The target is an HTH luxR-type domain-containing protein from Actinomycetes.

Target sequence: MSRHTITERHMRAMLDVVDDARHADSREVPPLILLEGLGRLVPCDLAEFSELDIPTRRVLAGQAVEYGGHYPEPDDEVWYRWRHQHPHCVDVERSHGHLEVAQMSDYMGVRDFRNLALFSDYMRPFVNMLVVALPTAPGRMRKFHFSRENARPFTERDLLTMQLLRPHLIALYREAARRRHEPVRLTPRELDVLRAVANGLSTEDIAGQLVVSTSTVRKHLENTYRKLGVSSRTAALARVFPDPDLP

Starting minibinder: KDDLIEEFSEIVVEGLESLDLDELLEKVKDFIRSNPITLEDILDLALEFLRLIVEFVAKNDDDDDDADEKLSILVKMYEEVIPVMEDLYENR

Predicted complex (target, then binder):
């Protein structure tokens, strides 16, 4: 058997991940179902998508799917402090997304990695990461990354899987980003509720102001989140009241 | 639709068998330019290409003296052709 052999079952899973993401009824960028599918194709403890604007240190997008347990979100300032200790991180940042799919342990052995402040202060407990960088403007970083707690390297099949999927991930991201800017029709009431949320009002304050029950306000918010394709208050506000510097 | 995918598949198979990137690129460009291709068509063709490349990679025998070189060529062909297909559609 070839070390690069992809079974019929694995091939179908690859095709399904792309097709499911293509048809997802989601306004997230990228659709979360894509990240979920990728994490199943390439076993890991944590699957992530990250998009950053490095000069301003703004997080433009962040998604995570946990397989190995609950992983507290690390402090981004620690990453900015130590990120250049690892040559893979340097290459990902410098390439503007034009880097071949690779894993951290191919750049630096796990033993040496464990000695870095990047590991002890930020990456712990993960000792390896497979990174799929996507093209972006200079100063930005856009990537899928898959982290493992154990030292077992990602296989050549894992790398090949992501190499072959990478063009599709780029296309899926671009379509999701384009769709994000399409108008979403909110009722006047839904918009009123969302403006009140943007002004910092609690559910009770909104209910009082609009002369409705708190359960009615929650229902409006749930319907609004569904229409916008988001799962959080922050995402909803960003979608409807966009920062002009976001894509 | 099935005829469009079948014609594309024949072009891709021939290119992958010959390992000739320049010829594959030219044939794919001619194919995209010669047909009324929708966005959904481009995506379907890209999925068919993915299916074909996976099959060709699976046939690559590690015991062959040039197996690593053939794999590198196949992956490169895939990585260069897919963006060209998307760029041609976007620039119509």
């Amino acid at each position: 058997m070839s070390r690069h052999t992809i079974t019929e079952r694995h091939m179908r899973a690859m095709l399904d991940v792309v097709d499911d993401a293509r048809h997802a009824d989601s306004r997230e960028v990228p659709p979360l179902i894509l990240l979920e599918g990728l994490g199943r194709l390439v076993p890991c403890d944590l699957a992530e998508f990250s998009e950053l604007d490095i000069p301003t240190r703004r997080v433009l997008a962040g998604q995570a799917v946990e397989y190995g347990g609950h992983y507290p979100e690390p402090d981004d300032e620690v990453w900015y402090r130590w990120r250049h200790q690892h040559p893979h991180c340097v290459d990902v940042e410098r390439s503007h997304g034009h880097l071949e799919v690779a894993q951290m342990s191919d750049y630096m052995g796990v033993r040496d990695f464990r000695n870095l402040a990047l590991f002890s202060d930020y990456m712990r407990p993960f000792v390896n990461m497979l990174v799929v960088a996507l093209p972006t403007a200079p100063g930005r970083m856009r990537k899928f990354h898959f982290s493992r707690e154990n030292a077992r390297p990602f296989t050549e099949r894992d790398l090949l899987t992501m190499q072959l999927l990478r063009p599709h991930l780029i296309a899926l991201y671009r379509e999701a980003a384009r769709r994000r800017h399409e108008p979403v029709r909110l009722t006047p009431r839904e918009l009123d509720v969302l403006r009140a949320v943007a002004n910092g009002l609690s559910t009770e304050d909104i209910a009082g102001q609009l002369v409705v029950s708190t359960s009615t306000v929650r229902k409006h918010l749930e319907n609004t989140y569904r229409k916008l394709g988001v799962s959080s208050r922050t995402a909803a506000l960003a979608r409807v009241f966009p920062d002009p510097d976001l894509p | 639709k099935d005829d469009l995918i079948e014609e594309f598949s024949e072009i891709v198979v021939e290119g992958l068998e010959s390992l000739d990137l320049d010829e594959l690129l030219e044939k794919v460009k001619d194919f995209i330019r010669s047909n009324p291709i929708t966005l959904e068509d481009i995506l379907d063709l890209a999925l068919e290409f993915l299916r074909l490349i996976v099959e060709f990679v699976a046939k690559n025998d590690d015991d062959d003296d040039d197996a690593d070189e053939k794999l590198s060529i196949l992956v490169k062909m895939y990585e260069e052709v897919i963006p060209v297909m998307e760029d041609l559609y976007e620039n119509r």

Every structure and binding effect below is a computed estimate, and none was measured in an experiment.

## Candidate 1: positions 57 and 78

The first candidate combined Val57→His in the binder's helix 3 with Tyr78→Lys in helix 4. Val57 only grazed the target's His4, whereas Tyr78 lay against target Leu164, Pro167 and His168, hydrogen-bonding to His168 and the Leu164 backbone.

The pair was predicted to destabilize the complex severely, so the starting design remained the incumbent. No reliable binding pose emerged. A charge beside nonpolar Leu164 and Pro167 may have been costly, but His57 could also have been responsible.

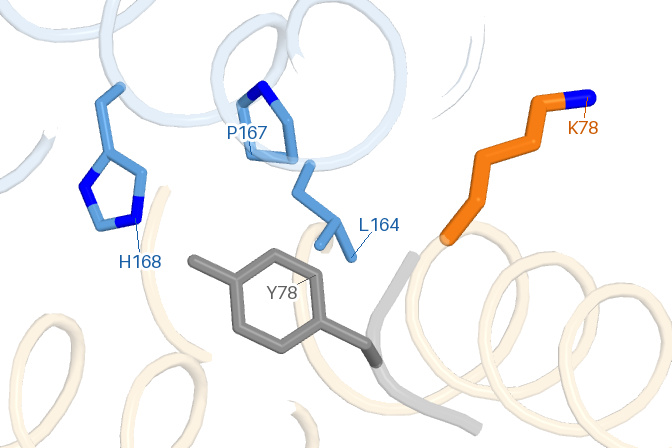
Tyr78→Lys laid onto the earlier pose near target Leu164, Pro167 and His168, with the old side chain gray, the new one orange and target residues blue. Throughout, dashed lines are the polar contacts of just the one model drawn; a bond that most other predictions lack is treated as absent in the text.

## Candidate 2: positions 39 and 47

Leu39→Glu and Leu47→Arg both fell in helix 3. Leu39 had little contact with target Glu175, and Leu47 rested on target Leu15 and Val18.

This candidate outperformed the starting design in silico and became the incumbent. Arg47 kept the Leu15 contact and formed a salt bridge with target Asp19, plausibly because arginine offers both a hydrocarbon stem and a charged tip. Glu39 paired with target Arg178, though close to the like charge of Glu175. Binder Val54 also gained contact with target Met14.

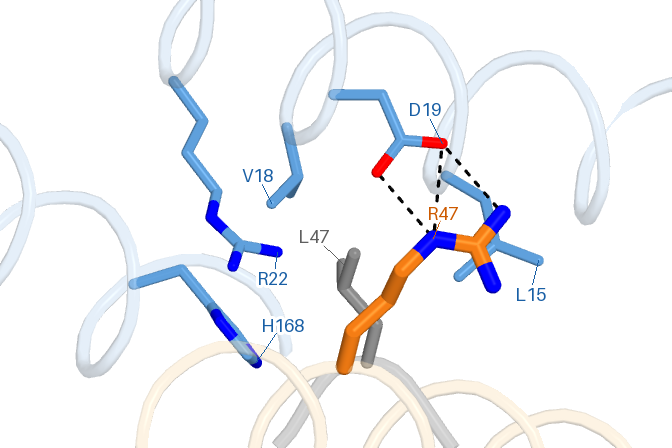
Leu47→Arg with target Leu15, Val18, Asp19, Arg22 and His168.

## Candidate 3: position 43

Leu43→Phe altered a helix 3 residue that leaned on target Arg22.

The edit was predicted to stabilize the complex and was carried forward. Phe43 retained Arg22 and also reached target Ala171. Its broader, flat side chain probably covered the space between them more fully.

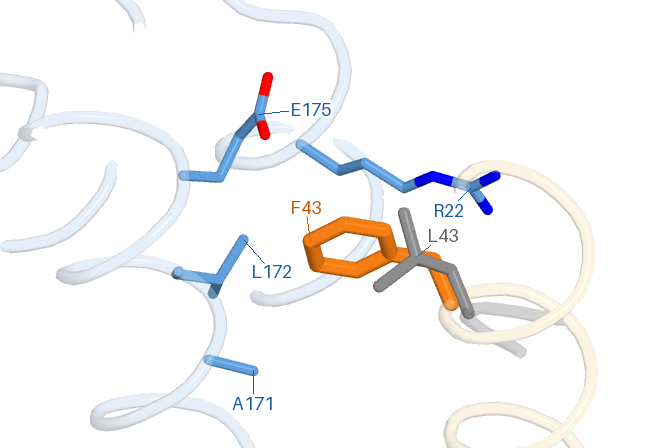
Leu43→Phe with target Arg22, Ala171, Leu172 and Glu175.

## Candidate 4: position 50

Leu50, midway along helix 3, nestled among target Leu15, Leu164 and His168. The edit was Leu50→Gln.

The candidate underperformed badly in silico and was dropped. It could not be placed on the target with confidence, probably because a polar amide is expensive to bury between leucines without hydrogen-bond partners.

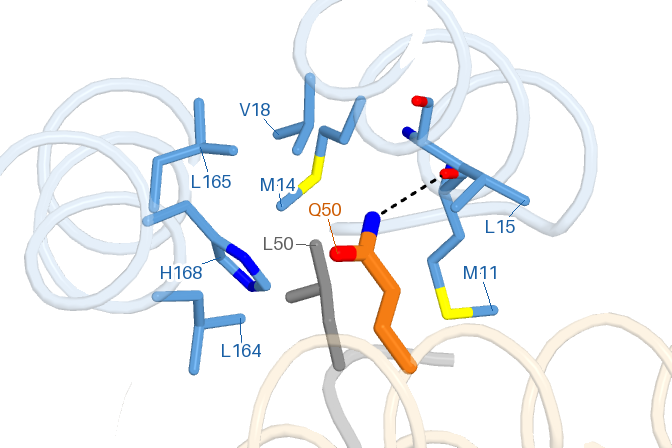
Leu50→Gln amid target residues including Leu15, Leu164 and His168.

## Candidate 5: position 39

Glu39→Asp shortened the binder side chain that bridged to target Arg178 and sat near Glu175.

Predicted stability was essentially unchanged, and the incumbent stayed. Asp39 made no lasting target contact. The salt bridge was apparently worth little, perhaps because repulsion from Glu175 offset it.

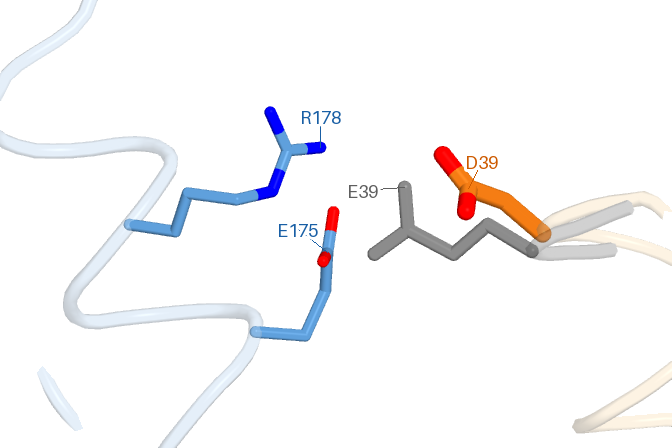
Glu39→Asp with target Glu175 and Arg178.

## Candidate 6: positions 40, 43 and 47

Glu40→Ala, Phe43→Tyr and Arg47→Ile came together in helix 3. Glu40 made a backbone hydrogen bond to target Arg22, Phe43 touched Arg22 and Ala171, and Arg47 engaged Leu15 and Asp19.

Together they were predicted to destabilize the complex and were not kept. Ala40 lost steady contact, Tyr43 held only Arg22, and Ile47 touched only Val18. Binder Val54 also lost target Met14. The missing Asp19 salt bridge was a plausible cause, though no edit was isolated.

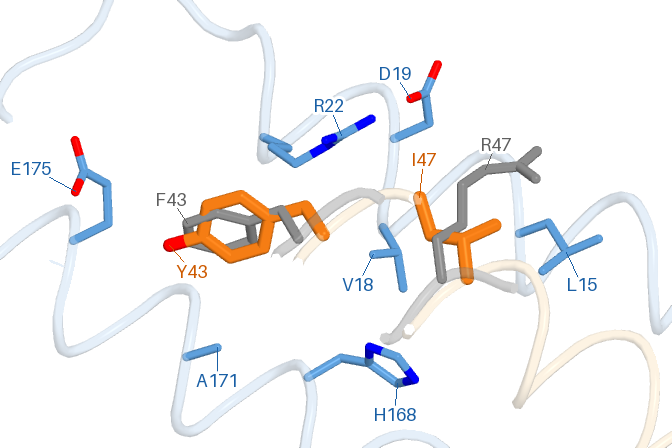
Phe43→Tyr and Arg47→Ile with target residues including Val18, Asp19, Arg22 and Ala171.

## Candidate 7: positions 39 and 54

Glu39→Asp returned alongside Val54→Phe. Glu39 paired with target Arg178, while Val54, in helix 3, sat against target Ile6, Met11 and Met14.

In silico, this pair underperformed the incumbent by a wide margin and was discarded. Asp39 again lacked a steady partner. Phe54 kept valine's contacts and added Leu164, and binder Phe43 gained target Leu172. However, binder Ile53 lost Leu164, and binder Asp62 lost a hydrogen bond to target Ser2. Since Asp39 alone had been neutral, the rigid ring was the likelier culprit, perhaps crowding its neighbors.

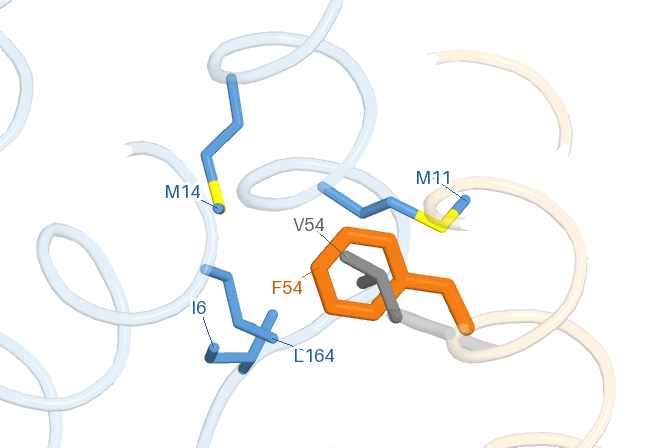
Val54→Phe with target Ile6, Met11, Met14 and Leu164.

## Candidate 8: positions 47 and 53

Arg47→His replaced the partner of target Asp19, and Ile53→Val trimmed a helix 3 residue touching target Leu164.

A large destabilization of the complex was predicted, and the incumbent stood. The binder shifted: His47 touched Leu15 and Val18 and hydrogen-bonded to Asp19, while Val53 met Met11. Despite new contacts elsewhere, binder Leu50 lost Leu164 and Glu39 lost its salt bridge. A mostly neutral histidine may have anchored the helix less well than arginine, though Val53 could have contributed.

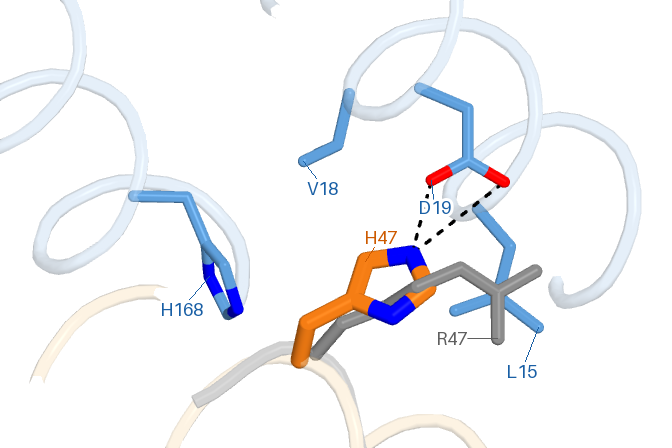
Arg47→His with target Leu15, Val18, Asp19 and His168.

## Candidate 9: positions 50, 68 and 78

This candidate carried Leu50→Val, Asp68→Asn and Tyr78→Gln. Leu50 and Tyr78 both contacted target Leu164 and His168, and Asp68, in helix 4, formed a salt bridge with target Arg3.

It underperformed heavily in silico and was set aside. No dependable pose was found. Shrinking a hydrophobic anchor, removing a charge and replacing a ring could each have mattered.

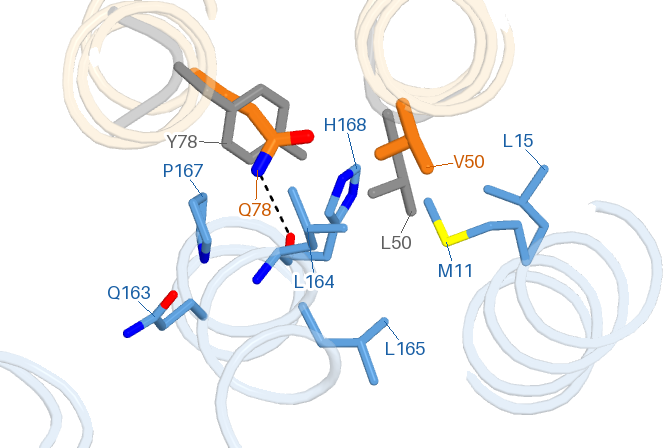
Leu50→Val and Tyr78→Gln with target residues including Leu15, Leu164, Pro167 and His168.

## Candidate 10: positions 47 and 71

Arg47→Tyr was paired with Leu71→Tyr. Arg47 bridged to target Asp19, and Leu71, in helix 4, lay against target His4 and Leu160.

These edits were predicted to destabilize the complex strongly and went no further. Tyr47 touched Leu15 and Val18 but offered Asp19 only a hydrogen bond, while Tyr71 merely brushed target Thr5 and Ile6. The pose moved, and binder Glu39 lost its salt bridge. Either ring may have fitted poorly.

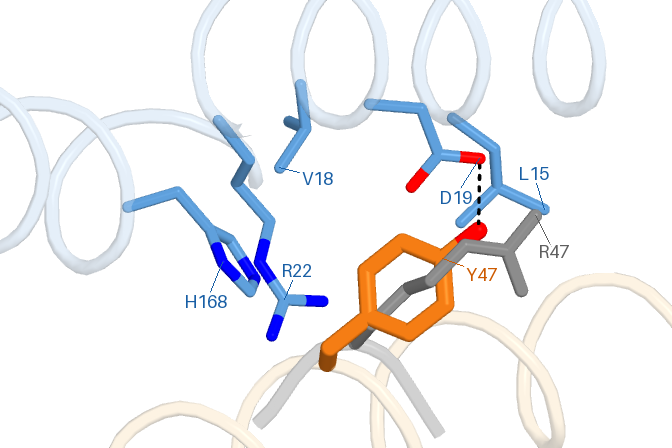
Arg47→Tyr with target Leu15, Val18, Asp19, Arg22 and His168.

## Candidate 11: positions 39 and 54

Glu39→Asn removed the charge near target Glu175 and Arg178. Val54→Met lengthened the side chain facing target Ile6, Met11 and Met14.

The candidate outperformed the incumbent in silico and replaced it. Asn39 only skimmed Glu175, while Met54 kept both methionines and traded Ile6 for Leu15. Binder Ala46 gained a backbone hydrogen bond to target His168. Flexible methionine could presumably adapt to this hydrophobic patch as phenylalanine could not.

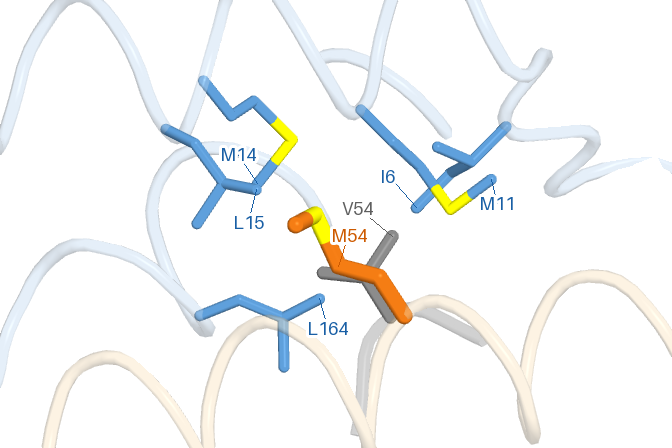
Val54→Met with target Ile6, Met11, Met14, Leu15 and Leu164.

## Candidate 12: position 39

Asn39→Glu restored the acid where asparagine had made only glancing contact with target Glu175.

The two designs performed comparably in silico, so Asn39 stayed. Glu39 regained target Arg178, again near Glu175. Binder Glu86 gained a salt bridge to target Arg174, while Phe43 lost contact with Glu175. The tie pointed to Met54 as the source of the preceding gain.

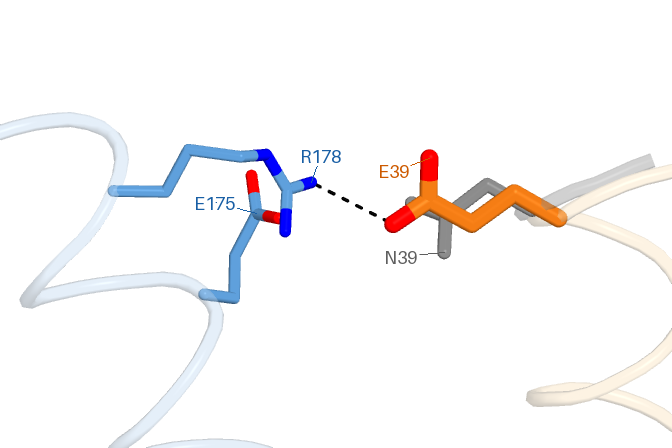
Asn39→Glu with target Glu175 and Arg178.

## Candidate 13: positions 43 and 55

Phe43→Trp accompanied Glu55→Gln in helix 3. In the incumbent, Phe43 contacted target Arg22, Ala171, Leu172 and Glu175, while Glu55 scarcely reached target Met11.

No appreciable change in stability was predicted, and neither edit was adopted. Both new residues reproduced the old contacts, with some gains and losses elsewhere. The site apparently accommodated a larger ring without rewarding it.

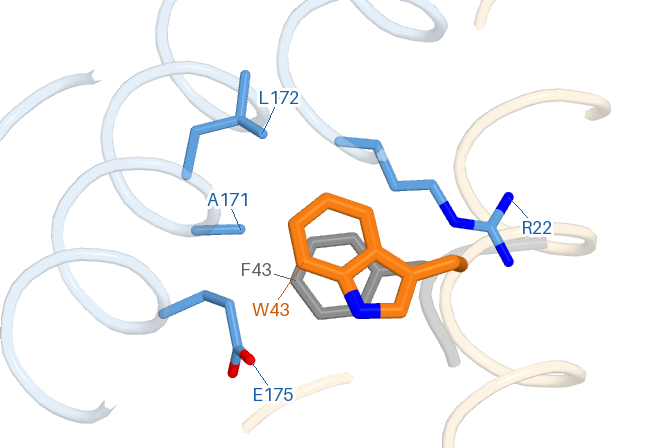
Phe43→Trp with target Arg22, Ala171, Leu172 and Glu175.

## Candidate 14: positions 57, 61 and 78

The edits were Val57→Ile, Asp61→Glu and Tyr78→Asn. Val57 lightly touched target His4, Ile6 and Leu160, and Asp61, late in helix 3, had no steady partner. Tyr78 lay on target Leu164 and Pro167, hydrogen-bonding to His168 and the Leu164 backbone.

The trio was predicted to stabilize the complex and became the incumbent. Ile57 reached Leu164, which binder Ile53 relinquished. Glu61 contacted target His4 and Thr5 and hydrogen-bonded to the Thr5 backbone. Asn78 preserved the contact and backbone bond with Leu164, while binder Ile82 gained His168. Extra reach at 57 and 61 may have helped, but credit could not be divided.

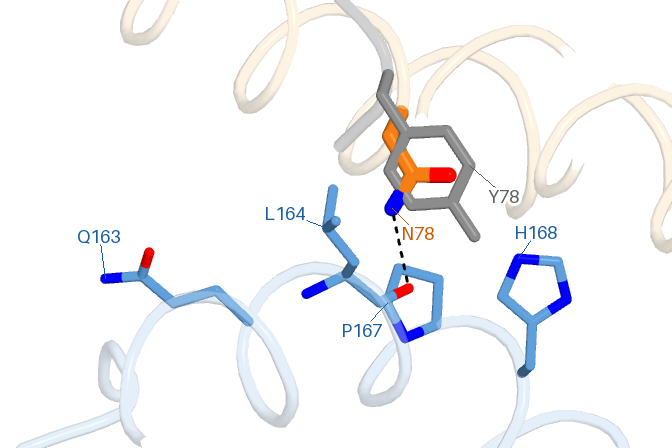
Tyr78→Asn with target Gln163, Leu164, Pro167 and His168.

## Candidate 15: positions 40, 63 and 78

Glu40→Asp, Asp63→Glu and Asn78→Phe were tried together. Glu40 had its backbone bond to target Arg22, Asp63 lacked steady contact, and Asn78 hydrogen-bonded to the target's Leu164 backbone.

The candidate underperformed sharply in silico, leaving the incumbent in place. Its pose was uncertain. Phenylalanine cannot donate the hydrogen bond that tyrosine and asparagine supplied, a possible explanation, although the other edits were not excluded.

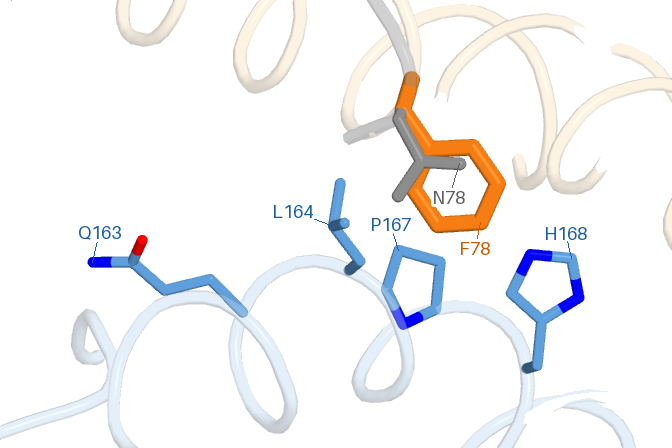
Asn78→Phe laid onto the earlier pose with target Gln163, Leu164, Pro167 and His168.

## The resulting design

Candidate 14 was the best overall, far outperforming the start in silico with a confidently predicted interface. Its net edits were Leu39→Asn, Leu43→Phe, Leu47→Arg, Val54→Met, Val57→Ile, Asp61→Glu and Tyr78→Asn.

Final sequence: KDDLIEEFSEIVVEGLESLDLDELLEKVKDFIRSNPITNEDIFDLAREFLRLIMEFIAKNEDDDDDADEKLSILVKMNEEVIPVMEDLYENR

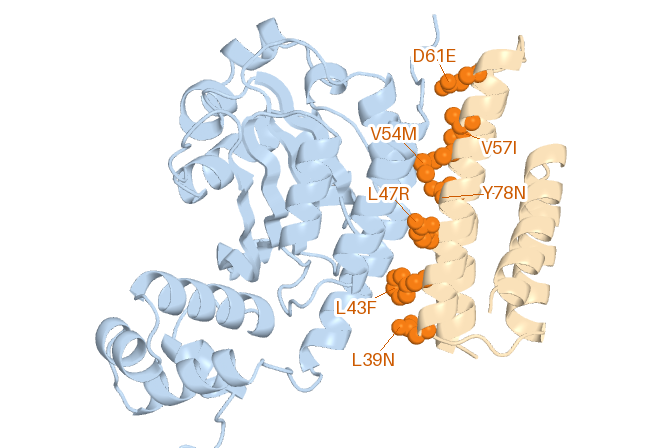
The final complex, with the target pale blue, the binder pale orange and side chains that differ from the start as orange spheres.

## What the predictions favored

The predictions favored a hydrophobic stripe along binder helix 3: leucine at 50 against target Leu15, Leu164 and His168, and flexible methionine at 54 against Met11, Met14 and Leu15. They also favored an aromatic ring at 43 between target Arg22 and Ala171, with phenylalanine sufficient.

Around this core, the preferred designs paired binder Arg47 with target Asp19 and retained the salt bridges from binder Asp44 and Asp68 to target Arg22 and Arg3. Ile57 and Glu61 were favored as a set with Asn78. At 78, tyrosine and asparagine both hydrogen-bonded to the Leu164 backbone, but candidates with lysine or glutamine lost the pose, so being a donor was no guarantee. Position 39 tolerated glutamate, aspartate or asparagine.

The clearest choices to avoid were polar glutamine at 50 and rigid phenylalanine at 54. Replacing Arg47 or Leu71, or putting phenylalanine at 78, also accompanied predicted losses, though only in combination with other edits.